# Nanobody variants against a bacterial four-helix bundle protein

Target, a bacterial four-helix bundle protein: MNFEHLDVWKRSVKLSCEIYKSTANLKDYGFRDQLTRSALSVPSNIAEGVCRESFKEKSRFIDIARASLGEARTQIYIGDEIGYLPKGISQVWVLETKELAAMLTSLKNRFDSA

Starting nanobody (VHH): QVQLVESGGGVVQPGRSLRLSCAASGFTSDFYASGWYRQAPGKQRELVASITDWVDRPYYADSVKGRFTISRDNSKNTMYLQMNSLKPEDTAVYYCAKLPYGGYGDSDLVWGQGTQVTVSS

Predicted complex (target, then binder):
């Protein structure tokens, strides 16, 4: 209902879109599919958590979204190291995943206190 | 054919400011990521700052955070680096680089020729 208004959801959608567009021509389909799937899971789990009724379930899905950010960040570091992603892009994405994780930690704490 | 031209370098005293510009000319390609790099004598080229189309927050190297600001004016197809509170360790050749849509690795970056920034008493 109102997850579309959350800044953390909006930014995670934008990150996912950019990752899809940046890797569209990458010939290592296995890496591309893993990274795009990990990034897509972030806004998907935020939306699912917000849609749950109980605060315990809301918090659980926000935690899953944070885990997906860690997975994506790892894949971004690997992509940079093996030359799939230029450092100018990978550093922007790494920073964004860290900031999104901090925002999700704050959101999770609010649900845990409810 | 695409060309990137940096300008705005020079010799300044510590604590002063410079604004670098990166103008793209002679091209029709769209770019989705842009960055400033620098190379000091005897050192490897390093990323200073970068920005992309979709992610709103730029990246800055720790050594320049709070002092440098990257920005873009799409109407002029120009990227900028505002450098405040300059220090001797900022002395380097500064390069702009851009990644066209469809590119993904370092080999797809388009580079400028560089502009010298010298910070000294």
């Amino acid at each position: 209902m109102n997850f579309e208004h959350l800044d953390v959801w909006k930014r995670s959608v934008k990150l996912s879109c950019e990752i899809y567009k940046s890797t569209a021509n990458l010939k290592d389909y296995g890496f591309r599919d893993q990274l795009t799937r990990s990034a897509l899971s972030v806004p998907s789990n935020i939306a699912e958590g917000v849609c749950r009724e109980s605060f315990k379930e809301k918090s659980r899905f926000i935690d899953i979204a944070r885990a997906s950010l860690g997975e994506a960040r790892t894949q971004i570091y690997i992509g940079d190291e093996i030359g799939y992603l230029p450092k100018g892009i990978s550093q922007v994405w790494v920073l964004e995943t860290k900031e999104l994780a901090a925002m999700l930690t704050s959101l999770k704490n609010r649900f845990d206190s409810a | 054919q695409v060309q990137l031209v940096e300008s705005g370098g020079g010799v300044v005293q510590p604590g002063r400011s410079l604004r670098l510009s990166c103008a793209a000319s002679g091209f029709t390609s769209d770019f989705y990521a842009s960055g400033w790099y620098r190379q000091a004598p005897g050192k490897q080229r390093e990323l200073v700052a970068s920005i992309t189309d979709w992610v709103d927050r730029p990246y800055y190297a720790d050594s320049v955070k709070g002092r440098f600001t990257i920005s873009r004016d799409n109407s002029k197809n120009t990227m900028y680096l505002q450098m405040n509170s300059l220090k001797p360790e900022d002395t380097a050749v500064y390069y702009c680089a851009k990644l066209p849509y469809g590119g993904y690795g370092d080999s797809d970056l388009v580079w400028g020729q560089g502009t010298q920034v010298t910070v000294s008493s």

The site was mostly helical. One side ran from target Arg11 to Asn25, with Glu18 near its middle. The other ran from target Pro86 to Glu99 and included the nonpolar Ile89, Val92 and Leu95. The starting binder met this surface with all three CDR loops and several framework residues.

All structures and binding effects here were computed, not measured. Residues are numbered sequentially along each chain, not by an antibody scheme. Each step was made from the current lead, the best design up to that point, and compared with it.

## Step 1: Thr52→Lys

Thr52→Lys was predicted to weaken binding greatly. In the binder's CDR2, Thr52 had hydrogen-bonded to target Glu18 and rested against Val92. The variant could not be placed reliably on the target. Lysine can pair with glutamate, but may have been too long for this space. The starting design remained the current lead.

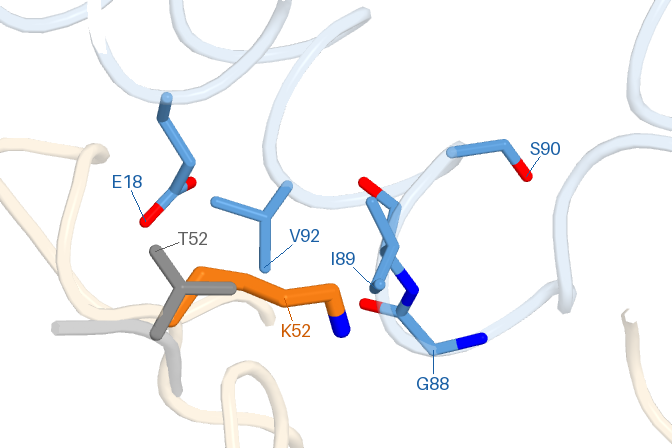
Thr52→Lys laid onto the earlier design's pose, with the old side chain gray, the new one orange and target residues, including Glu18, Ile89 and Val92, blue. In every panel, a dashed line is a polar contact in that particular model; only those that persist from model to model count as bonds in the text.

## Step 2: Tyr104→Gln

The takeaway for Tyr104→Gln was that predicted binding held about steady. The CDR3 tyrosine had touched target Asn25 and Leu26, while glutamine reached only Leu26. Binder Gly102 lost its backbone hydrogen bond to target Asn25, and binder Asp106 gained one to the backbone of target Lys87, perhaps compensating. The mutation was not kept.

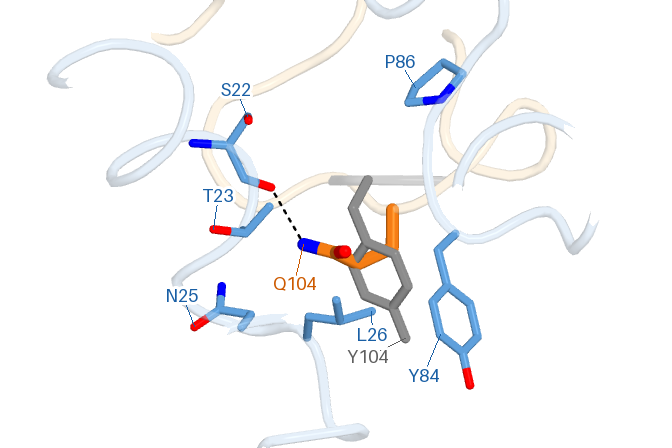
Tyr104→Gln beside target Asn25, Leu26 and Tyr84.

## Step 3: Tyr32→Gln + Val55→Asp

With Tyr32→Gln + Val55→Asp, the binder was predicted to bind far less tightly. Tyr32 in CDR1 had contacted target Ser22 and Ile89, and Val55 in CDR2 had nestled among target Leu15, Val92 and Glu96. No dependable model of the new complex emerged. Aspartate would plausibly suit neither those nonpolar neighbours nor the acidic Glu96, but neither mutation was tested alone. Both were dropped.

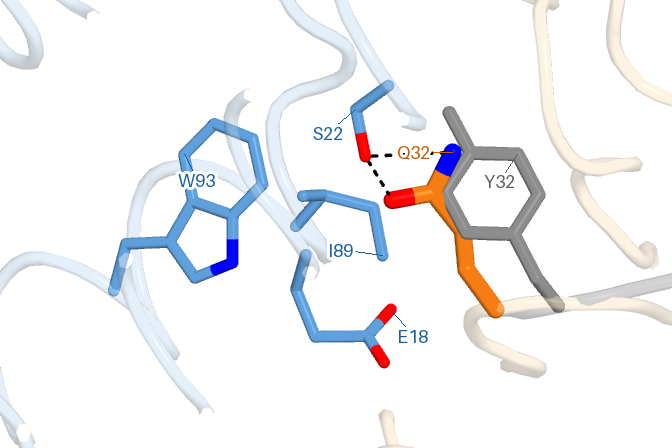
Tyr32→Gln near target Glu18, Ser22 and Ile89.

## Step 4: Val55→Trp + Tyr59→Thr

Set against Val55→Trp + Tyr59→Thr, the current lead held a large predicted advantage and stayed. These CDR2 mutations added bulk beside target Leu15 and Val92 and removed a ring that had lain across target Gln91 and Val92. The variant's position on the target was uncertain, so crowding, lost coverage or both could have been responsible.

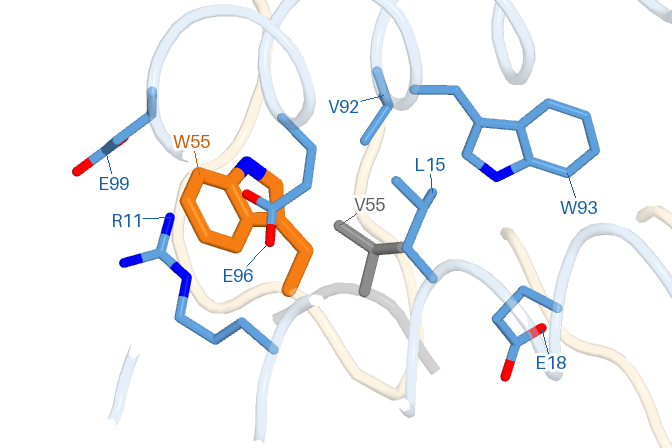
Val55→Trp among target Leu15, Val92, Trp93 and Glu96.

## Step 5: Thr52→His

Following Thr52→His, the complex showed severely impaired predicted binding, and the mutation was discarded. Histidine can donate a hydrogen bond, as threonine had to target Glu18, but its ring needs more room. With no trustworthy bound structure, a poor fit between target Glu18 and Val92 remained an inference.

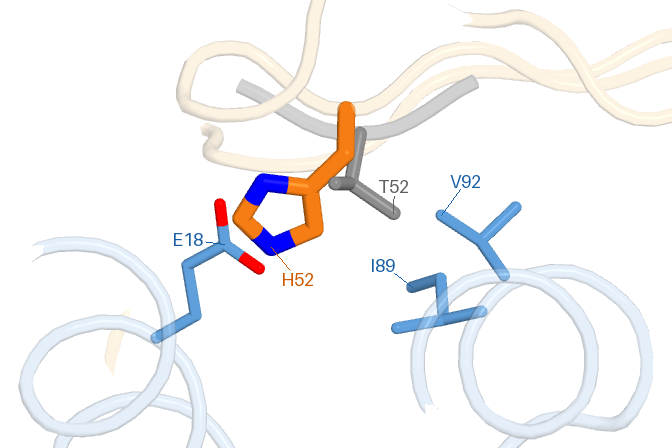
Thr52→His facing target Glu18, Ile89 and Val92.

## Step 6: Pro58→Leu

Pro58→Leu weakened computed binding sharply and was not kept. Binder Pro58 had only grazed target Leu95, and the variant had no convincing placement, so contacts did not explain the loss. Proline restricts the backbone and may have held CDR2 in shape.

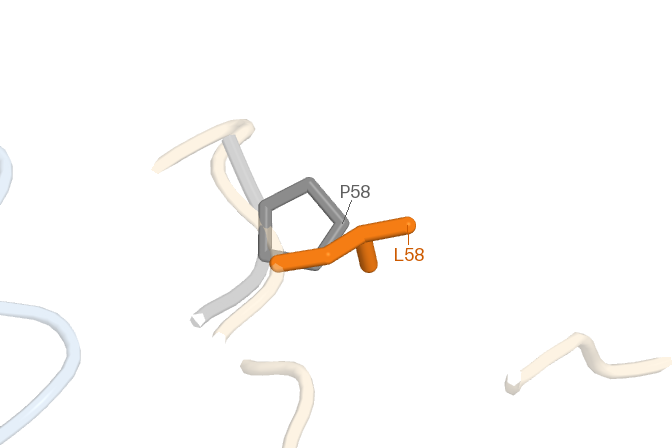
Pro58→Leu, with no target residue close enough to be drawn.

## Step 7: Tyr32→Val

For Tyr32→Val, the upshot was a large improvement in predicted binding. Tyrosine had hydrogen-bonded to target Ser22 and leaned on Ile89. Valine gave up Ser22, kept Ile89 and added contact with target Glu18, while binder Leu99 lost touch with Ile89. A compact nonpolar side chain apparently fitted this CDR1 position well enough to outweigh the lost bond. The variant became the current lead.

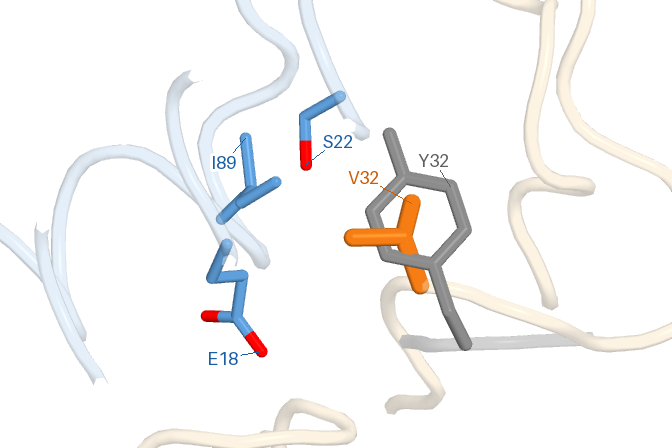
Tyr32→Val beside target Glu18, Ser22 and Ile89.

## Step 8: Val32→Asn + Ala33→Trp

With Val32→Asn + Ala33→Trp, the modelled binder appeared to bind much less tightly. Asparagine restored a hydrogen bond to target Ser22 but lost valine's contacts with Glu18 and Ile89. Tryptophan kept alanine's contact with target Ile89 and bonded to the Gly88 backbone. However, binder framework residues Leu47 and Ser50 lost packing nearby, suggesting that the large ring propped the interface apart. The two effects could not be separated, and the pair was dropped.

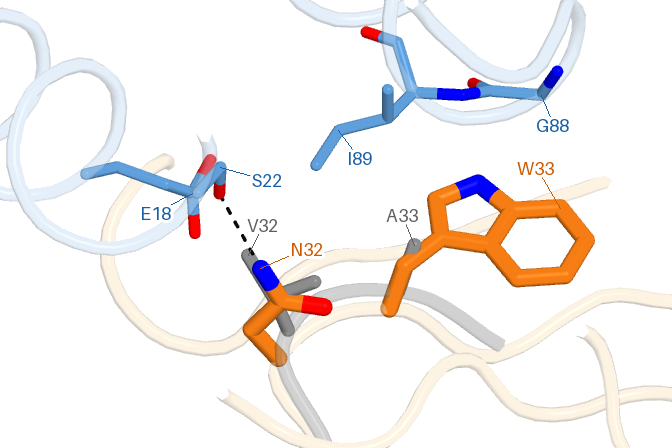
Val32→Asn + Ala33→Trp with target Glu18, Ser22, Gly88 and Ile89.

## Step 9: Tyr59→Val

Between Tyr59→Val and the current lead, predicted binding strongly favored the lead, which stayed. Valine retained tyrosine's contacts with target Gln91 and Val92 and added Leu95. Elsewhere, binder Asp56 lost its salt bridge to target Lys14, and binder Leu47 parted from target Gln91. The broad ring may have helped seat the surrounding interface.

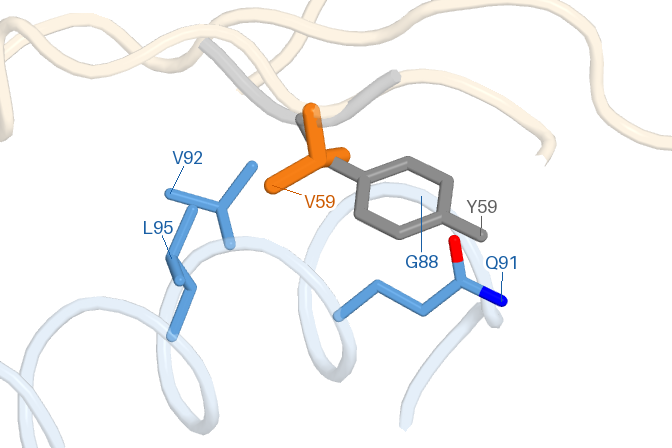
Tyr59→Val next to target Gln91, Val92 and Leu95.

## Step 10: Trp54→Asn + Val55→Trp

After Trp54→Asn + Val55→Trp, the complex showed much poorer computed binding. Binder Trp54 had covered target Lys14, Cys17, Glu18 and Lys21, whereas asparagine held only Glu18. The new Trp55 spread to target Lys14, Glu18 and Trp93, but binder Val32, Leu47 and Thr52 all lost packing. Either mutation could have caused the drop, and neither was carried forward.

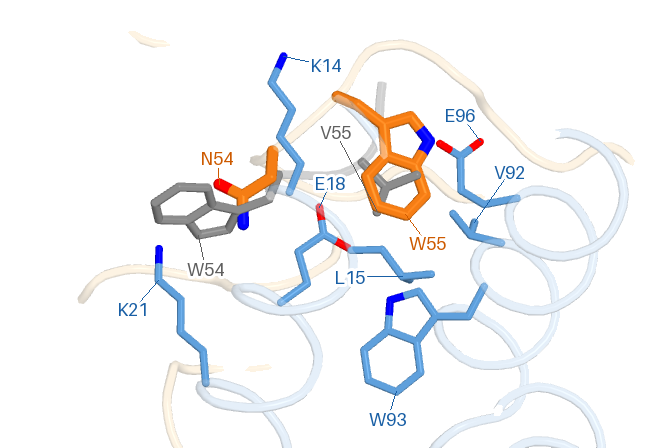
Trp54→Asn + Val55→Trp among target Lys14, Leu15, Glu18 and Trp93.

## Step 11: Thr52→Val

Thr52→Val was expected to weaken binding greatly and was rejected. Valine has nearly threonine's shape but lacks the hydroxyl that bonded to target Glu18. Although the variant's binding geometry was unresolved, this suggested that the hydrogen bond mattered and that small size alone was insufficient.

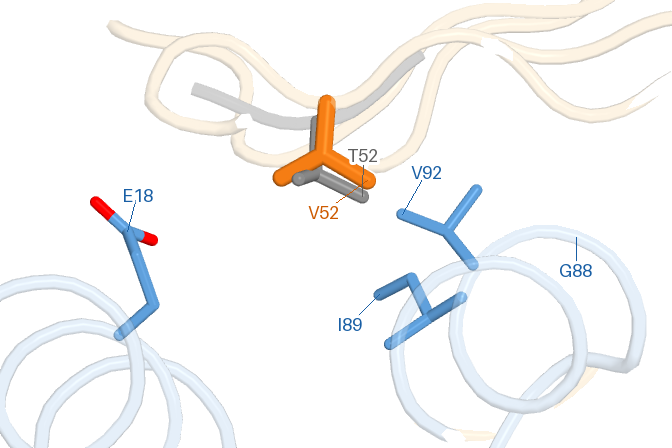
Thr52→Val near target Glu18, Ile89 and Val92.

## Step 12: Thr52→Leu

The takeaway for Thr52→Leu was that predicted binding deteriorated steeply. Leucine might have suited the nonpolar target Ile89 and Val92, but it is larger than threonine and cannot bond to Glu18 through its side chain. Like the earlier replacements here, it yielded no reliable complex and was set aside.

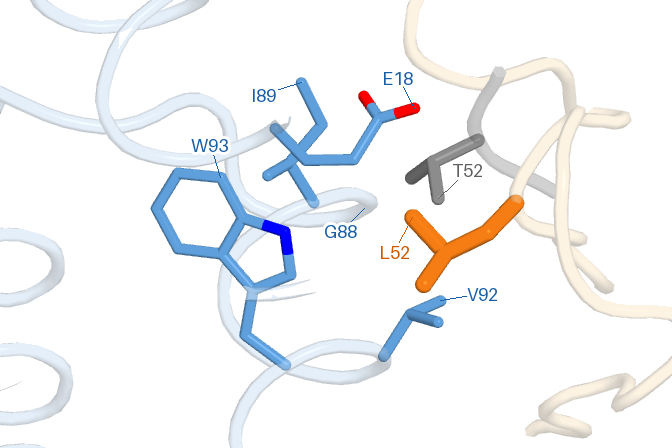
Thr52→Leu with target Glu18, Ile89, Val92 and Trp93.

## Step 13: Asp53→Leu

With Asp53→Leu, the binder was predicted to bind less tightly. This CDR2 residue bonded to target Glu18 through its backbone both before and after, so its own contacts did not explain the result. Binder Arg57 lost contact with target Leu95, hinting at a shift in the loop. Aspartate was retained.

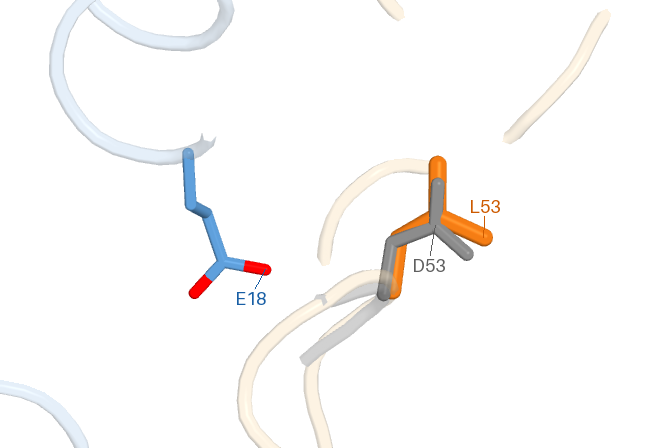
Asp53→Leu beside target Glu18.

## Step 14: Ser50→Thr

Against Ser50→Thr, the predicted advantage went to the current lead, which stayed. The framework serine had hydrogen-bonded to the backbone of target Gly88. Threonine touched Gly88 and Val92 but lost that bond, and binder Thr52 slipped from target Ile89. The added methyl group may have turned the hydroxyl away from its partner.

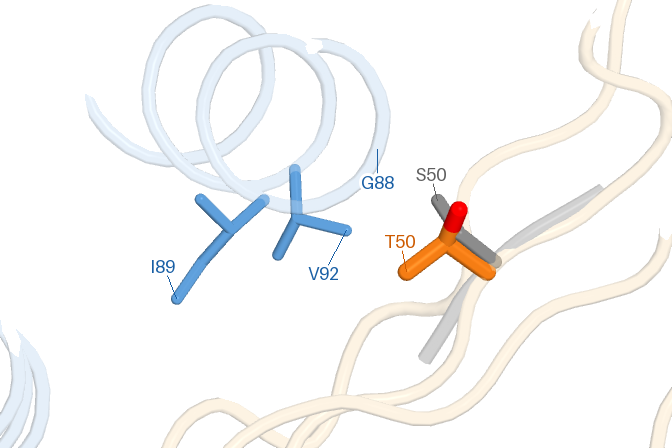
Ser50→Thr facing target Gly88, Ile89 and Val92.

## Step 15: Tyr59→Leu

Following Tyr59→Leu, predicted binding was heavily impaired, and the mutation was dropped. The model could not settle how the variant bound. Together with the valine result, this suggested that hydrophobicity alone could not replace tyrosine's flat ring over target Gln91 and Val92.

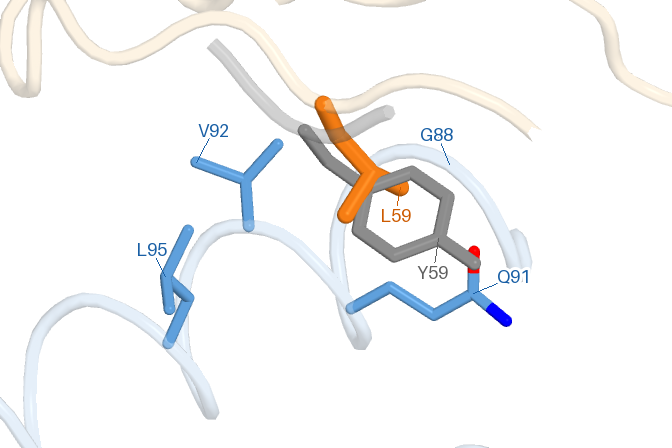
Tyr59→Leu near target Gln91, Val92 and Leu95.

## Step 16: Arg57→Thr

Arg57→Thr strengthened predicted binding. The CDR2 arginine had formed salt bridges with target Glu96 and Glu99 and lain along Leu95, but it also put a positive charge close to target Arg11. The neutral threonine hydrogen-bonded to Arg11 instead. Replacing repulsion with a bond probably outweighed the lost salt bridges. This variant, also carrying Val32, became the current lead.

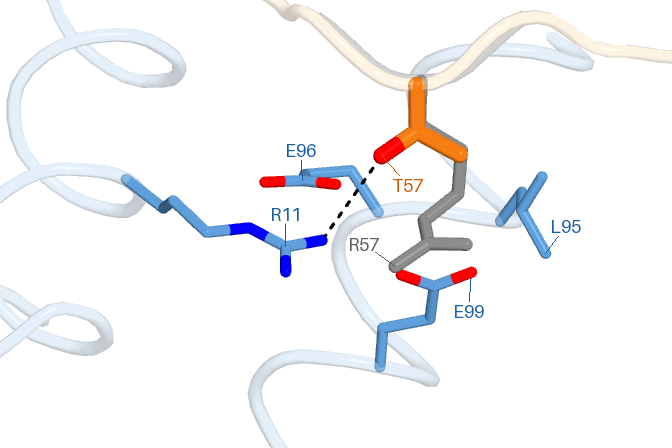
Arg57→Thr among target Arg11, Leu95, Glu96 and Glu99.

## Step 17: Ala33→Leu

For Ala33→Leu, the upshot was roughly steady predicted binding. The CDR1 alanine had touched only target Ile89, and leucine also reached Pro86 and Gly88. Binder Thr57 gained a hydrogen bond to target Glu96. There seemed to be room for leucine, but the extra contacts brought no clear benefit, and it was not kept.

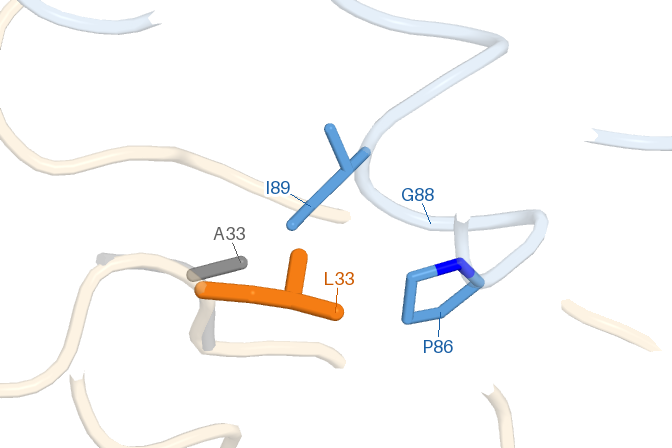
Ala33→Leu beside target Pro86, Gly88 and Ile89.

## Step 18: Tyr104→Arg

With Tyr104→Arg, the modelled binder appeared to bind about as tightly. Tyrosine had contacted target Asn25, Leu26 and Tyr84, while arginine kept only Leu26. Binder Gly102 again lost its bond to target Asn25. As with glutamine, the result implied that these CDR3 contacts contributed little. The current lead was unchanged.

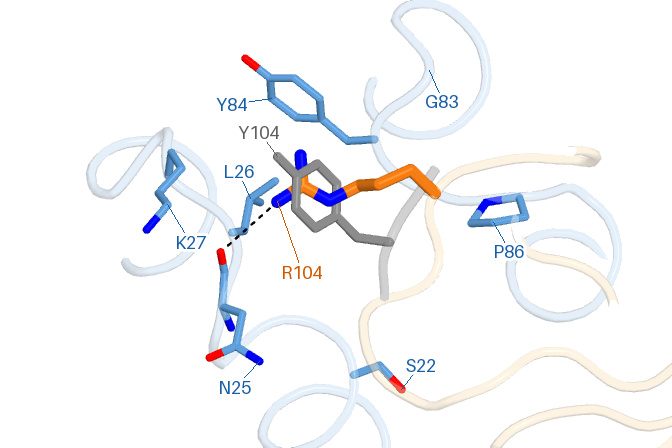
Tyr104→Arg near target Asn25, Leu26 and Tyr84.

## Step 19: Trp54→Leu + Leu109→Ala

Following Trp54→Leu + Leu109→Ala, the complex showed improved predicted binding. Binder Leu54 no longer reached target Lys21, but kept Lys14, Cys17 and Glu18, including the backbone bond to Glu18. In CDR3, Ala109 gave up leucine's contact with target Pro86. Binder Thr57 gained a bond to target Glu96, though that had also appeared in steps 17 and 18 without benefit. Leucine may have fitted the helix more neatly than tryptophan, but neither mutation could be credited alone. Both were kept.

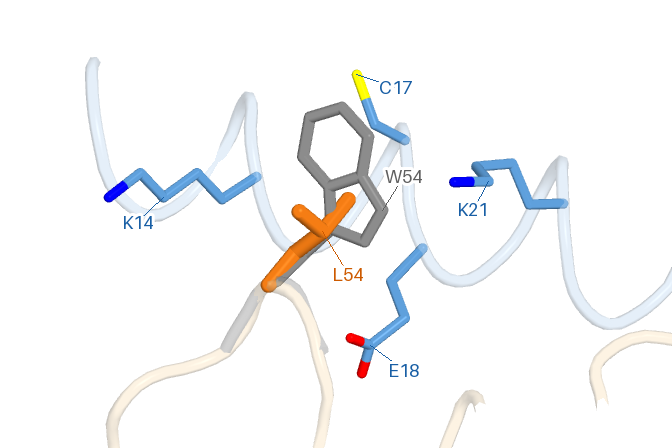
Trp54→Leu against target Lys14, Cys17, Glu18 and Lys21.

## Tyr32→Val + Trp54→Leu + Arg57→Thr + Leu109→Ala

The best design overall came from step 19: QVQLVESGGGVVQPGRSLRLSCAASGFTSDFVASGWYRQAPGKQRELVASITDLVDTPYYADSVKGRFTISRDNSKNTMYLQMNSLKPEDTAVYYCAKLPYGGYGDSDAVWGQGTQVTVSS

It was predicted to bind far better than the starting nanobody, and its interface was modelled with confidence.

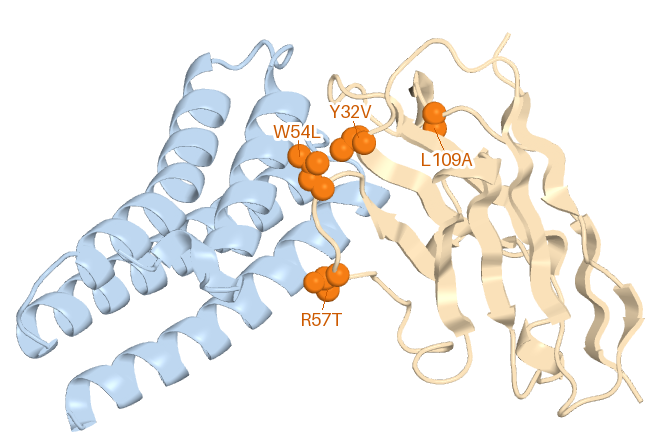
The whole final complex, with the target pale blue, the binder pale orange and the side chains from Tyr32→Val + Trp54→Leu + Arg57→Thr + Leu109→Ala as orange spheres.

## What this target wanted from a binder

The predictions favored an interface carried by the binder's CDR2. Position 52 called for threonine, small and able to hydrogen-bond to target Glu18, which also bonded to the binder backbone at 53 to 55. Nonpolar Leu54 and Val55 covered the neighbouring helical surface, although both positions were varied only in paired mutations. Binder Asp53 and Asp56 paired with target Lys21 and Lys14, respectively, in the final model.

Around this core, the predictions favored a compact nonpolar residue at binder position 32, serine at 50 for the backbone of target Gly88, and a short, neutral polar residue at 57 facing target Arg11. They also favored proline at 58 and tyrosine's ring at 59. Binder position 104 tolerated glutamine and arginine, 33 tolerated leucine, and the best design did without a large side chain at 109.

The changes to avoid, by these predictions, were enlarging binder Thr52 or removing its hydroxyl, branching Ser50, putting leucine at 53 or 58, making 59 aliphatic, and placing a positive charge beside target Arg11. Extra contacts alone were a poor guide to better predicted binding.